Sequence variants of a minibinder against a cupin barrel protein

The binder covers a patch of the Cupin 2 conserved barrel domain-containing protein from Actinomycetota, where strands bearing many nonpolar side chains meet neighbouring loops and a proline-rich C-terminal tail. The binder itself has 64 residues, arranged as an N-terminal loop and three helices. All structures and outcomes are computed rather than measured, with each swap judged by how a prediction model scores the interface.

Target sequence: METKDLRDLVRFAEEGPRHGTVFESAHLWSEVVCLDRAQELGPIADPDSDGLCLLLAGQVAVQVGRGRRRLGQWGTVLVPAGSELTIRNASIEPAVILLVAAPPPTPRPISE

Starting binder sequence: NPPRSVSWPLAFYYEDLQRLAARGPEARDEIRALYEKYLAKYADDPNHVRVITRHYEEAMRQIQ

The two are predicted to dock like this:
Amino acid sequence: METKDLRDLVRFAEEGPRHGTVFESAHLWSEVVCLDRAQELGPIADPDSDGLCLLLAGQVAVQVGRGRRRLGQWGTVLVPAGSELTIRNASIEPAVILLVAAPPPTPRPISE
Amino acid sequence: NPPRSVSWPLAFYYEDLQRLAARGPEARDEIRALYEKYLAKYADDPNHVRVITRHYEEAMRQIQ
């Protein structure tokens, strides 16, 4: 049995977002993302993986495809395969996000 | 023109590289360790290896 306390993965840096791996298996990939004030992540996408974005602390603006929403603590959004995800912390409070994707996304070249 | 989206793992790798490179040459060993970690994880696919290596080389050029 593998367990983690996600608070052990929470860290911030002025230079940019921090992140930490939670669990990765053949079918599931998960990371904690930490956005200090004014930091953002994305746009990111994977053609084959559905994603779940869950706010654990703070507030963020999310964009999934063309849809936009603010999420507070416990807020969630589905990121369908092929959709772009952008997360922006426009608040002065730090934000902590759990990202889950299935199947695990893979690296690929940036399309030009 | 806005940048096109990146894959989820490459976005995290690139963010870590940019953060480390902003610290300058003192981060050289950390940049190398990050590169070796991602290289080992994705070693099975030469396309992933090529992309991971290209970003590493760009970061190393940035810190001189």

Each candidate is built from, and compared with, the best design so far, called the incumbent. Swaps always refer to the binder.

1. F12G/E15L. In the first helix, binder F12 rests against target H19, W29, E31, V33 and L41, and binder E15 against target P17. The candidate is superior by the score and becomes the incumbent. The G12 backbone hydrogen-bonds to target H19, and L15 reaches target P17 and L41. Binder S7 and W8 gain hydrogen bonds to target D46, while some tail contacts disappear. Removing the ring may let the binder settle differently, although neither swap is tested alone.

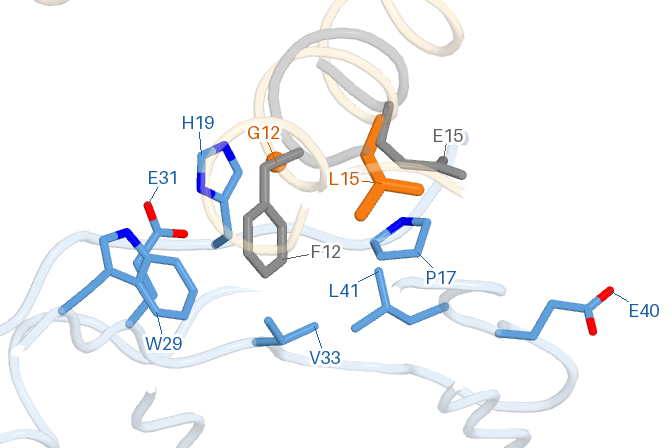
F12G/E15L near target P17, H19, W29 and L41, with old side chains in gray, new ones in orange and target residues in blue. In every panel, a dashed line is a polar contact in that particular model; a bond that most other predictions lack is treated as absent in the text.

2. S7L/D16Y. Binder S7 hydrogen-bonds to target D46 and touches target P107, while binder D16 hydrogen-bonds to target H19. By the score, this pair is far inferior and is dropped. The model cannot place the binder reliably, perhaps because two small polar groups give way to bulky side chains.

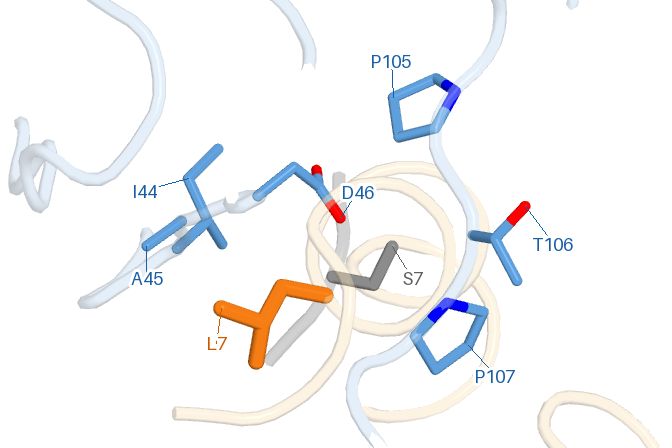
S7L, overlaid on the earlier design's pose, near target D46, P105 and P107.

3. R4K/N47M/V51Y. Binder R4 has no consistent partner. In the third helix, N47 grazes target T106, P107 and P109, and V51 grazes target P107. The result is far inferior by the score, and the incumbent stands. No dependable binding arrangement emerges. Larger side chains may crowd the target's tail, but such light contacts explain little.

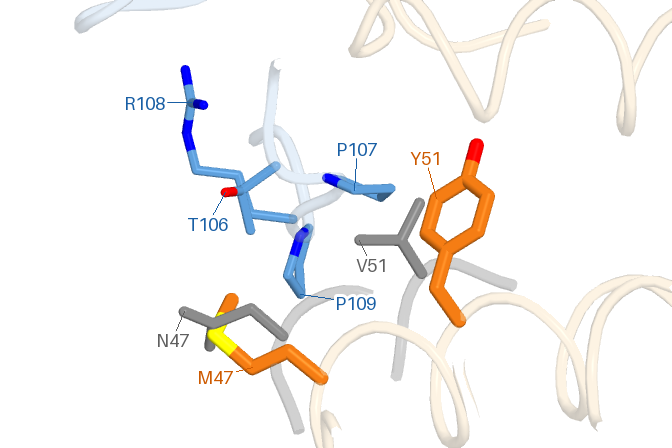
N47M/V51Y beside target T106, P107, R108 and P109.

4. G12Y/L15S. Binder G12 bonds through its backbone to target H19, and L15 lies against target P17 and L41. This candidate proves far inferior by the score and is set aside. Its position on the target is uncertain. Tyrosine could obstruct the close approach that glycine allows, while serine offers less nonpolar surface than leucine.

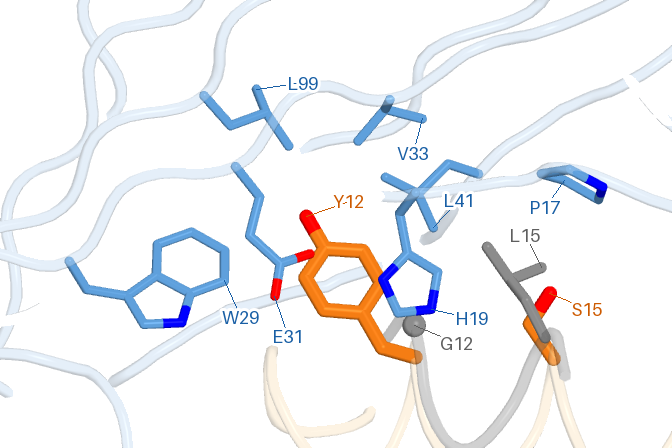
G12Y/L15S with target P17, H19, W29 and L41.

5. L10Y/Y38L. L10, in the binder's loop, leans on target P107, and Y38, in its second helix, brushes target H19. The incumbent stays, as the candidate is far inferior by the score. The model finds no convincing placement. An aromatic ring may fit poorly beside the tail, or losing Y38 may disturb the binder's own packing.

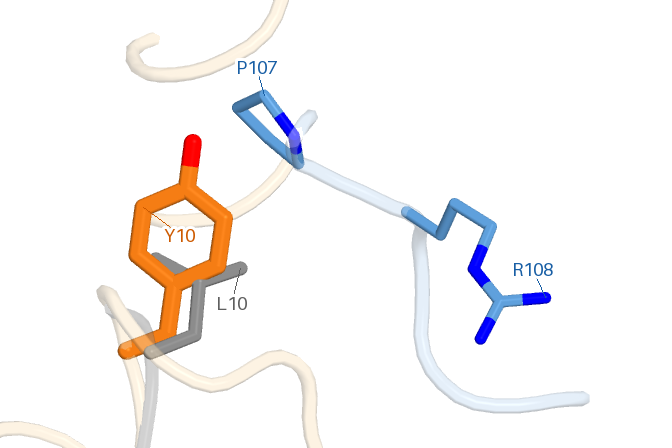
L10Y next to target P107 and R108.

6. P9V/G12N. Binder P9 sits against target W29 and P105, and G12 has its backbone bond to target H19. Far inferior by the score, the candidate is discarded. Its contacts cannot be assigned with confidence. As in candidate 4, a side chain at position 12 may be unwelcome, but a second swap clouds both comparisons.

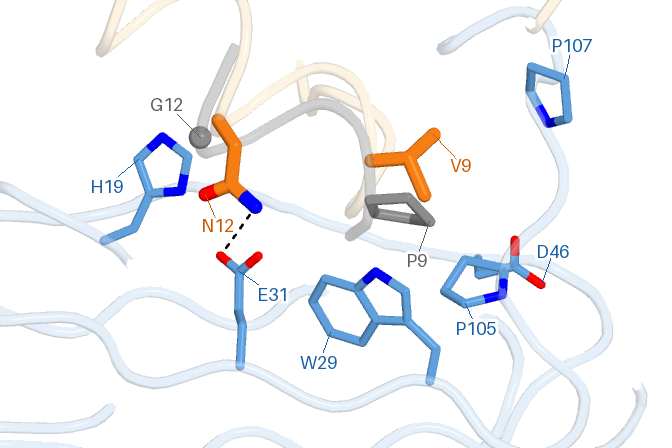
P9V/G12N with target H19, W29 and P105.

7. V6I/L15E. Binder V6 forms backbone-to-backbone hydrogen bonds with target P43 and A45, while L15 contacts target P17 and L41. This combination is superior by the score, and both swaps are carried forward. I6 keeps the backbone pairing, and the restored binder E15 touches target P17 and hydrogen-bonds to target H19. Binder W8 regains target P105, although the bonds to target D46 are lost. With glycine at position 12, glutamate may suit the histidine better than leucine, whose side chain cannot hydrogen-bond. Isoleucine could also contribute.

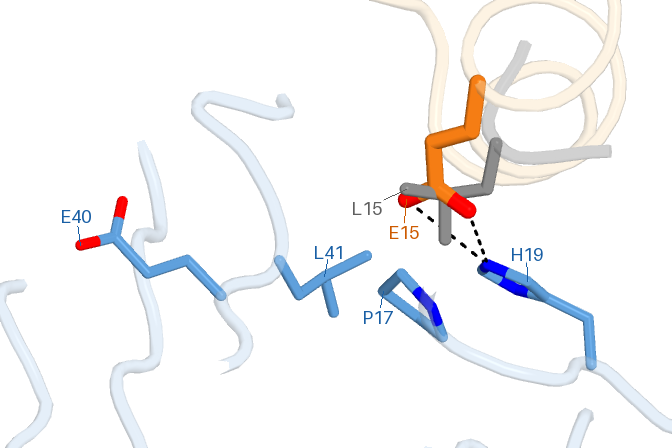
L15E among target P17, H19, E40 and L41.

8. P3K/V51T. Binder P3 makes no lasting contact, and V51 now rests on target P107. The candidate is about level by the score, so the incumbent is retained. K3 finds no partner and T51 still meets target P107, while binder R54 loses target I110. Threonine has nearly the size and shape of valine, which probably explains the tolerance.

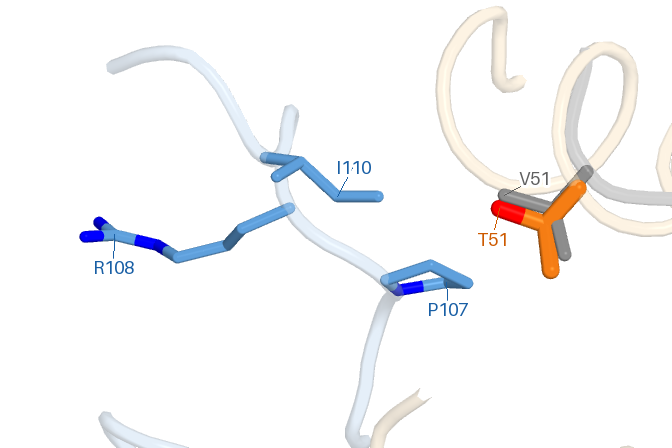
V51T beside target P107, R108 and I110.

9. S5E/W8Y. Binder S5 touches target I44 and hydrogen-bonds to target E84. Binder W8 fills a largely nonpolar pocket that includes target W29, I44, V79, L85 and L99. The pair is far inferior by the score and is not kept. No reliable complex is predicted. Tyrosine, smaller and more polar, may fill the pocket poorly, and glutamate may be repelled by target E84.

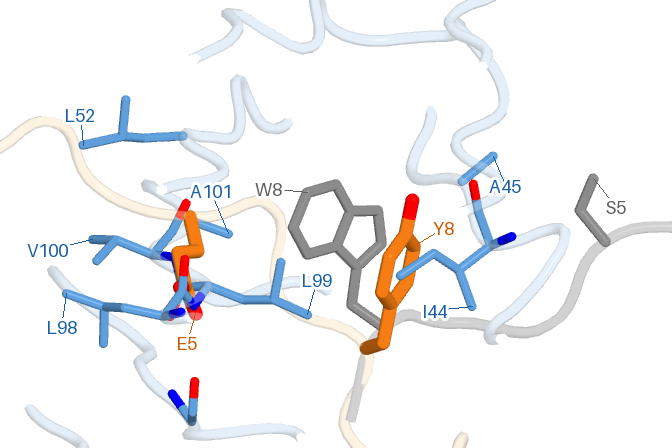
S5E/W8Y, overlaid on the earlier design's pose, with target I44, A45, L52 and L99.

10. I6W/L10F. Binder I6 pairs with the backbone of target P43 and A45, and L10 contacts target P107. By the score, the candidate is far inferior, leaving the incumbent in place. Its docking is unresolved. Branched valine and isoleucine may support the extended backbone better than tryptophan does, and a ring at position 10 again accompanies a large loss.

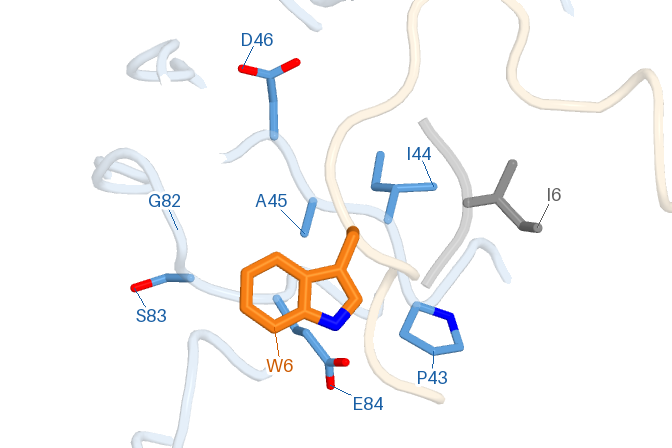
I6W, overlaid on the earlier design's pose, near target P43, I44, A45 and E84.

11. S5E/S7T. Binder S5 contacts target I44 and E84, and S7 lies against target P107. These swaps are far inferior by the score and are dropped. The model settles on no clear placement even though W8 is intact. Repulsion between binder E5 and target E84 would fit both this result and candidate 9, but threonine's extra methyl group may also matter.

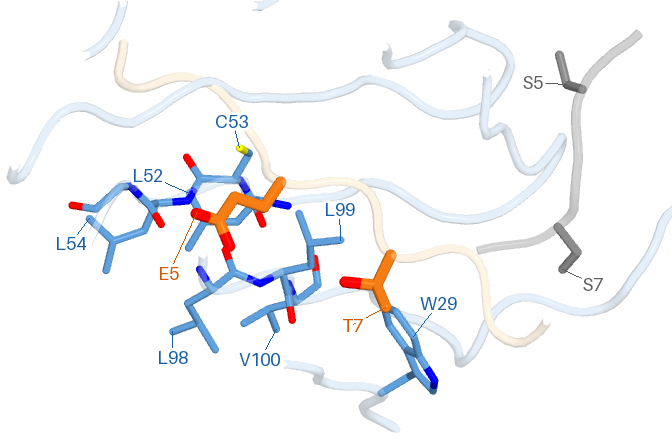
S5E/S7T, overlaid on the earlier design's pose, with target W29, L52, L99 and V100.

12. R4K/L10D/R50P. Binder R4 lightly contacts target P43 and E84, L10 rests on target P107, and R50 skims target P109 and I110. The candidate is far inferior by the score, and the incumbent holds. K4 only brushes target P43, D10 retains little contact with target P107, and P50 has no regular partner. Aspartate probably covers the target's proline poorly, and a proline at position 50 may distort the third helix.

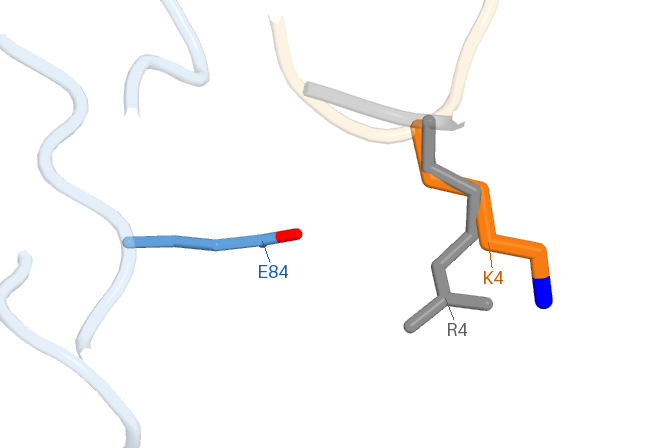
R4K near target E84.

13. I6V/E15Q. Binder I6 supplies the backbone pairing with target P43 and A45, while binder E15 touches target P17 and hydrogen-bonds to target H19. This variant is inferior by the score and is not adopted. V6 preserves the pairing. Q15 keeps target P17 but leaves target H19, bonding instead to the backbone of target E40. Losing the histidine contact is the likelier cause, although the swaps are not separated.

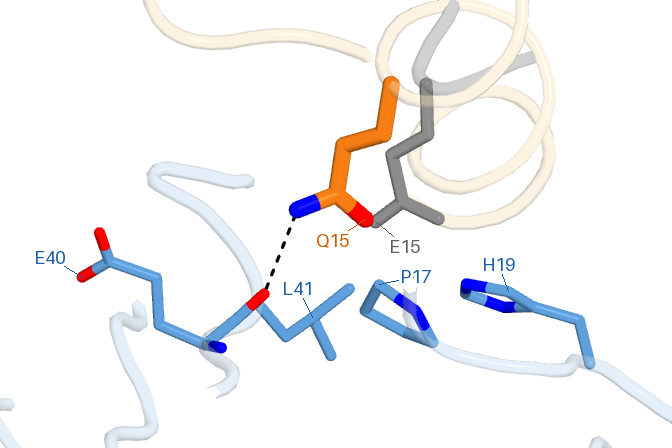
E15Q with target P17, H19, E40 and L41.

14. P2W/S5F/S7Q. Binder P2 has no stable contact, S5 meets target I44 and E84, and S7 meets target P107. The trio is far inferior by the score, so the incumbent continues. The predicted placement is too uncertain to interpret. Larger residues at positions 5 and 7 may keep the loop from lying close to the target.

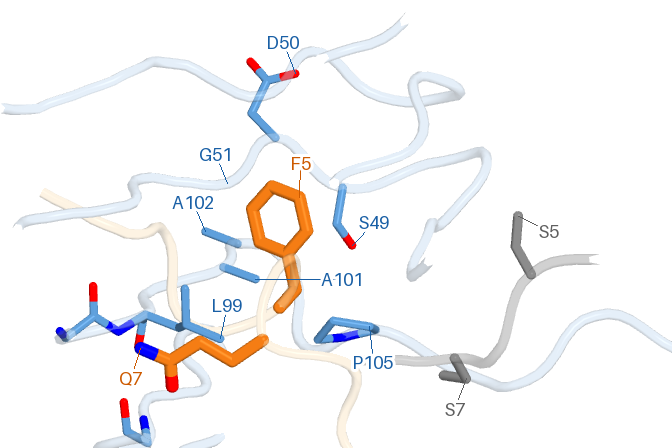
S5F/S7Q, overlaid on the earlier design's pose, with target G51, L99, A101 and P105.

15. S5V/I6V/P9A. Binder S5 touches target I44 and hydrogen-bonds to target E84, I6 pairs with target P43 and A45, and P9 contacts target W29 and P105. Superior by the score, this candidate takes over as the incumbent. V5 lies across target P43, I44, A45 and E84, V6 keeps the pairing, and A9 retains only target P105. Binder P3 now reaches target P43, and the hydrogen bonds from S7 and the W8 backbone to target D46 return. Valine may favor an extended loop while alanine relaxes it beside W8, but no single swap can be credited.

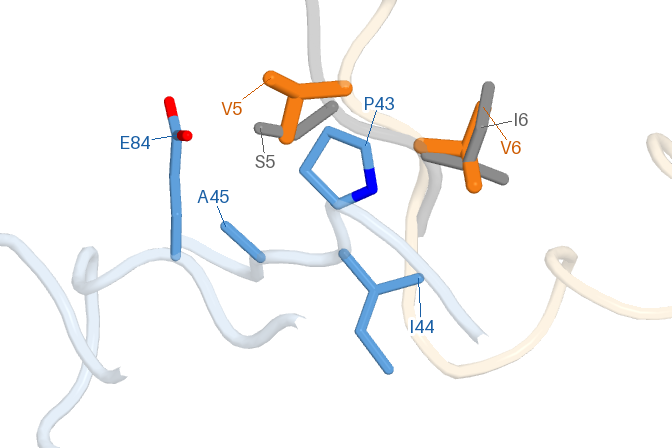
S5V/I6V along target P43, I44, A45 and E84.

16. D16S/D45N. Binder D16 by now has no consistent partner, and D45, in a binder loop, grazes target T106. The candidate is inferior by the score, and neither swap is kept. Neither new residue engages the target. Binder A9 gains target T106 and P107, but the bonds to target D46 and the contact from binder P3 are lost. The local contacts do not explain this shift.

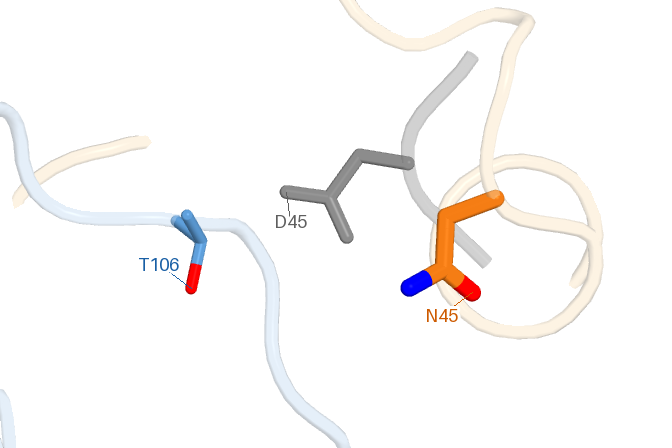
D45N near target T106.

The best design overall is candidate 15, which is far superior to the start by the score and has a confidently predicted interface. Its net swaps are S5V/P9A/F12G, since positions 6 and 15 have returned to their starting residues.

Final binder sequence: NPPRVVSWALAGYYEDLQRLAARGPEARDEIRALYEKYLAKYADDPNHVRVITRHYEEAMRQIQ

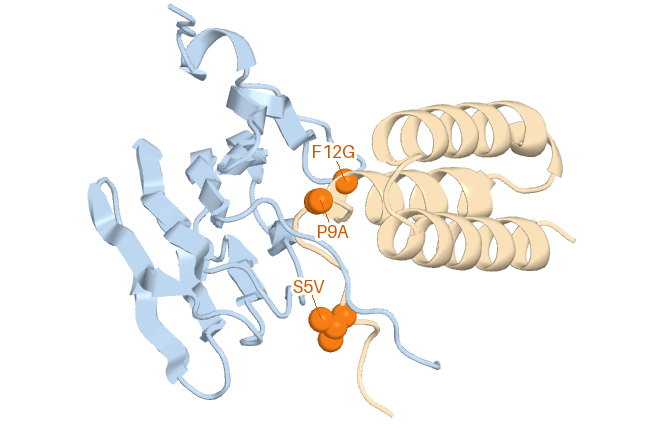
The final complex, with the target in pale blue, the binder in pale orange and side chains that differ from the start as orange spheres.

The predictions favor a binder whose N-terminal loop runs closely along target P43 to D46. That loop carries valine at position 5, valine or isoleucine at the backbone-paired position 6, serine at 7 to bond with target D46, and tryptophan at 8 to fill the nonpolar pocket. Alanine suits position 9, and leucine is preferred at 10. In the first helix, the favored pairing is glycine at 12 with glutamate at 15, facing target H19. Binder H48 and a compact valine or threonine at 51 meet the target's tail. Modelled salt bridges, not tested individually, join binder K41 to target E24 and binder R50 and R54 to target E112.

The predictions disfavor an acid at binder position 5, bulky replacements at 5 to 7, tyrosine at 8, rings or an acid at 10, side chains larger than glycine's hydrogen at 12, and proline in the third helix. Each of these cautions rests on swaps made in combination.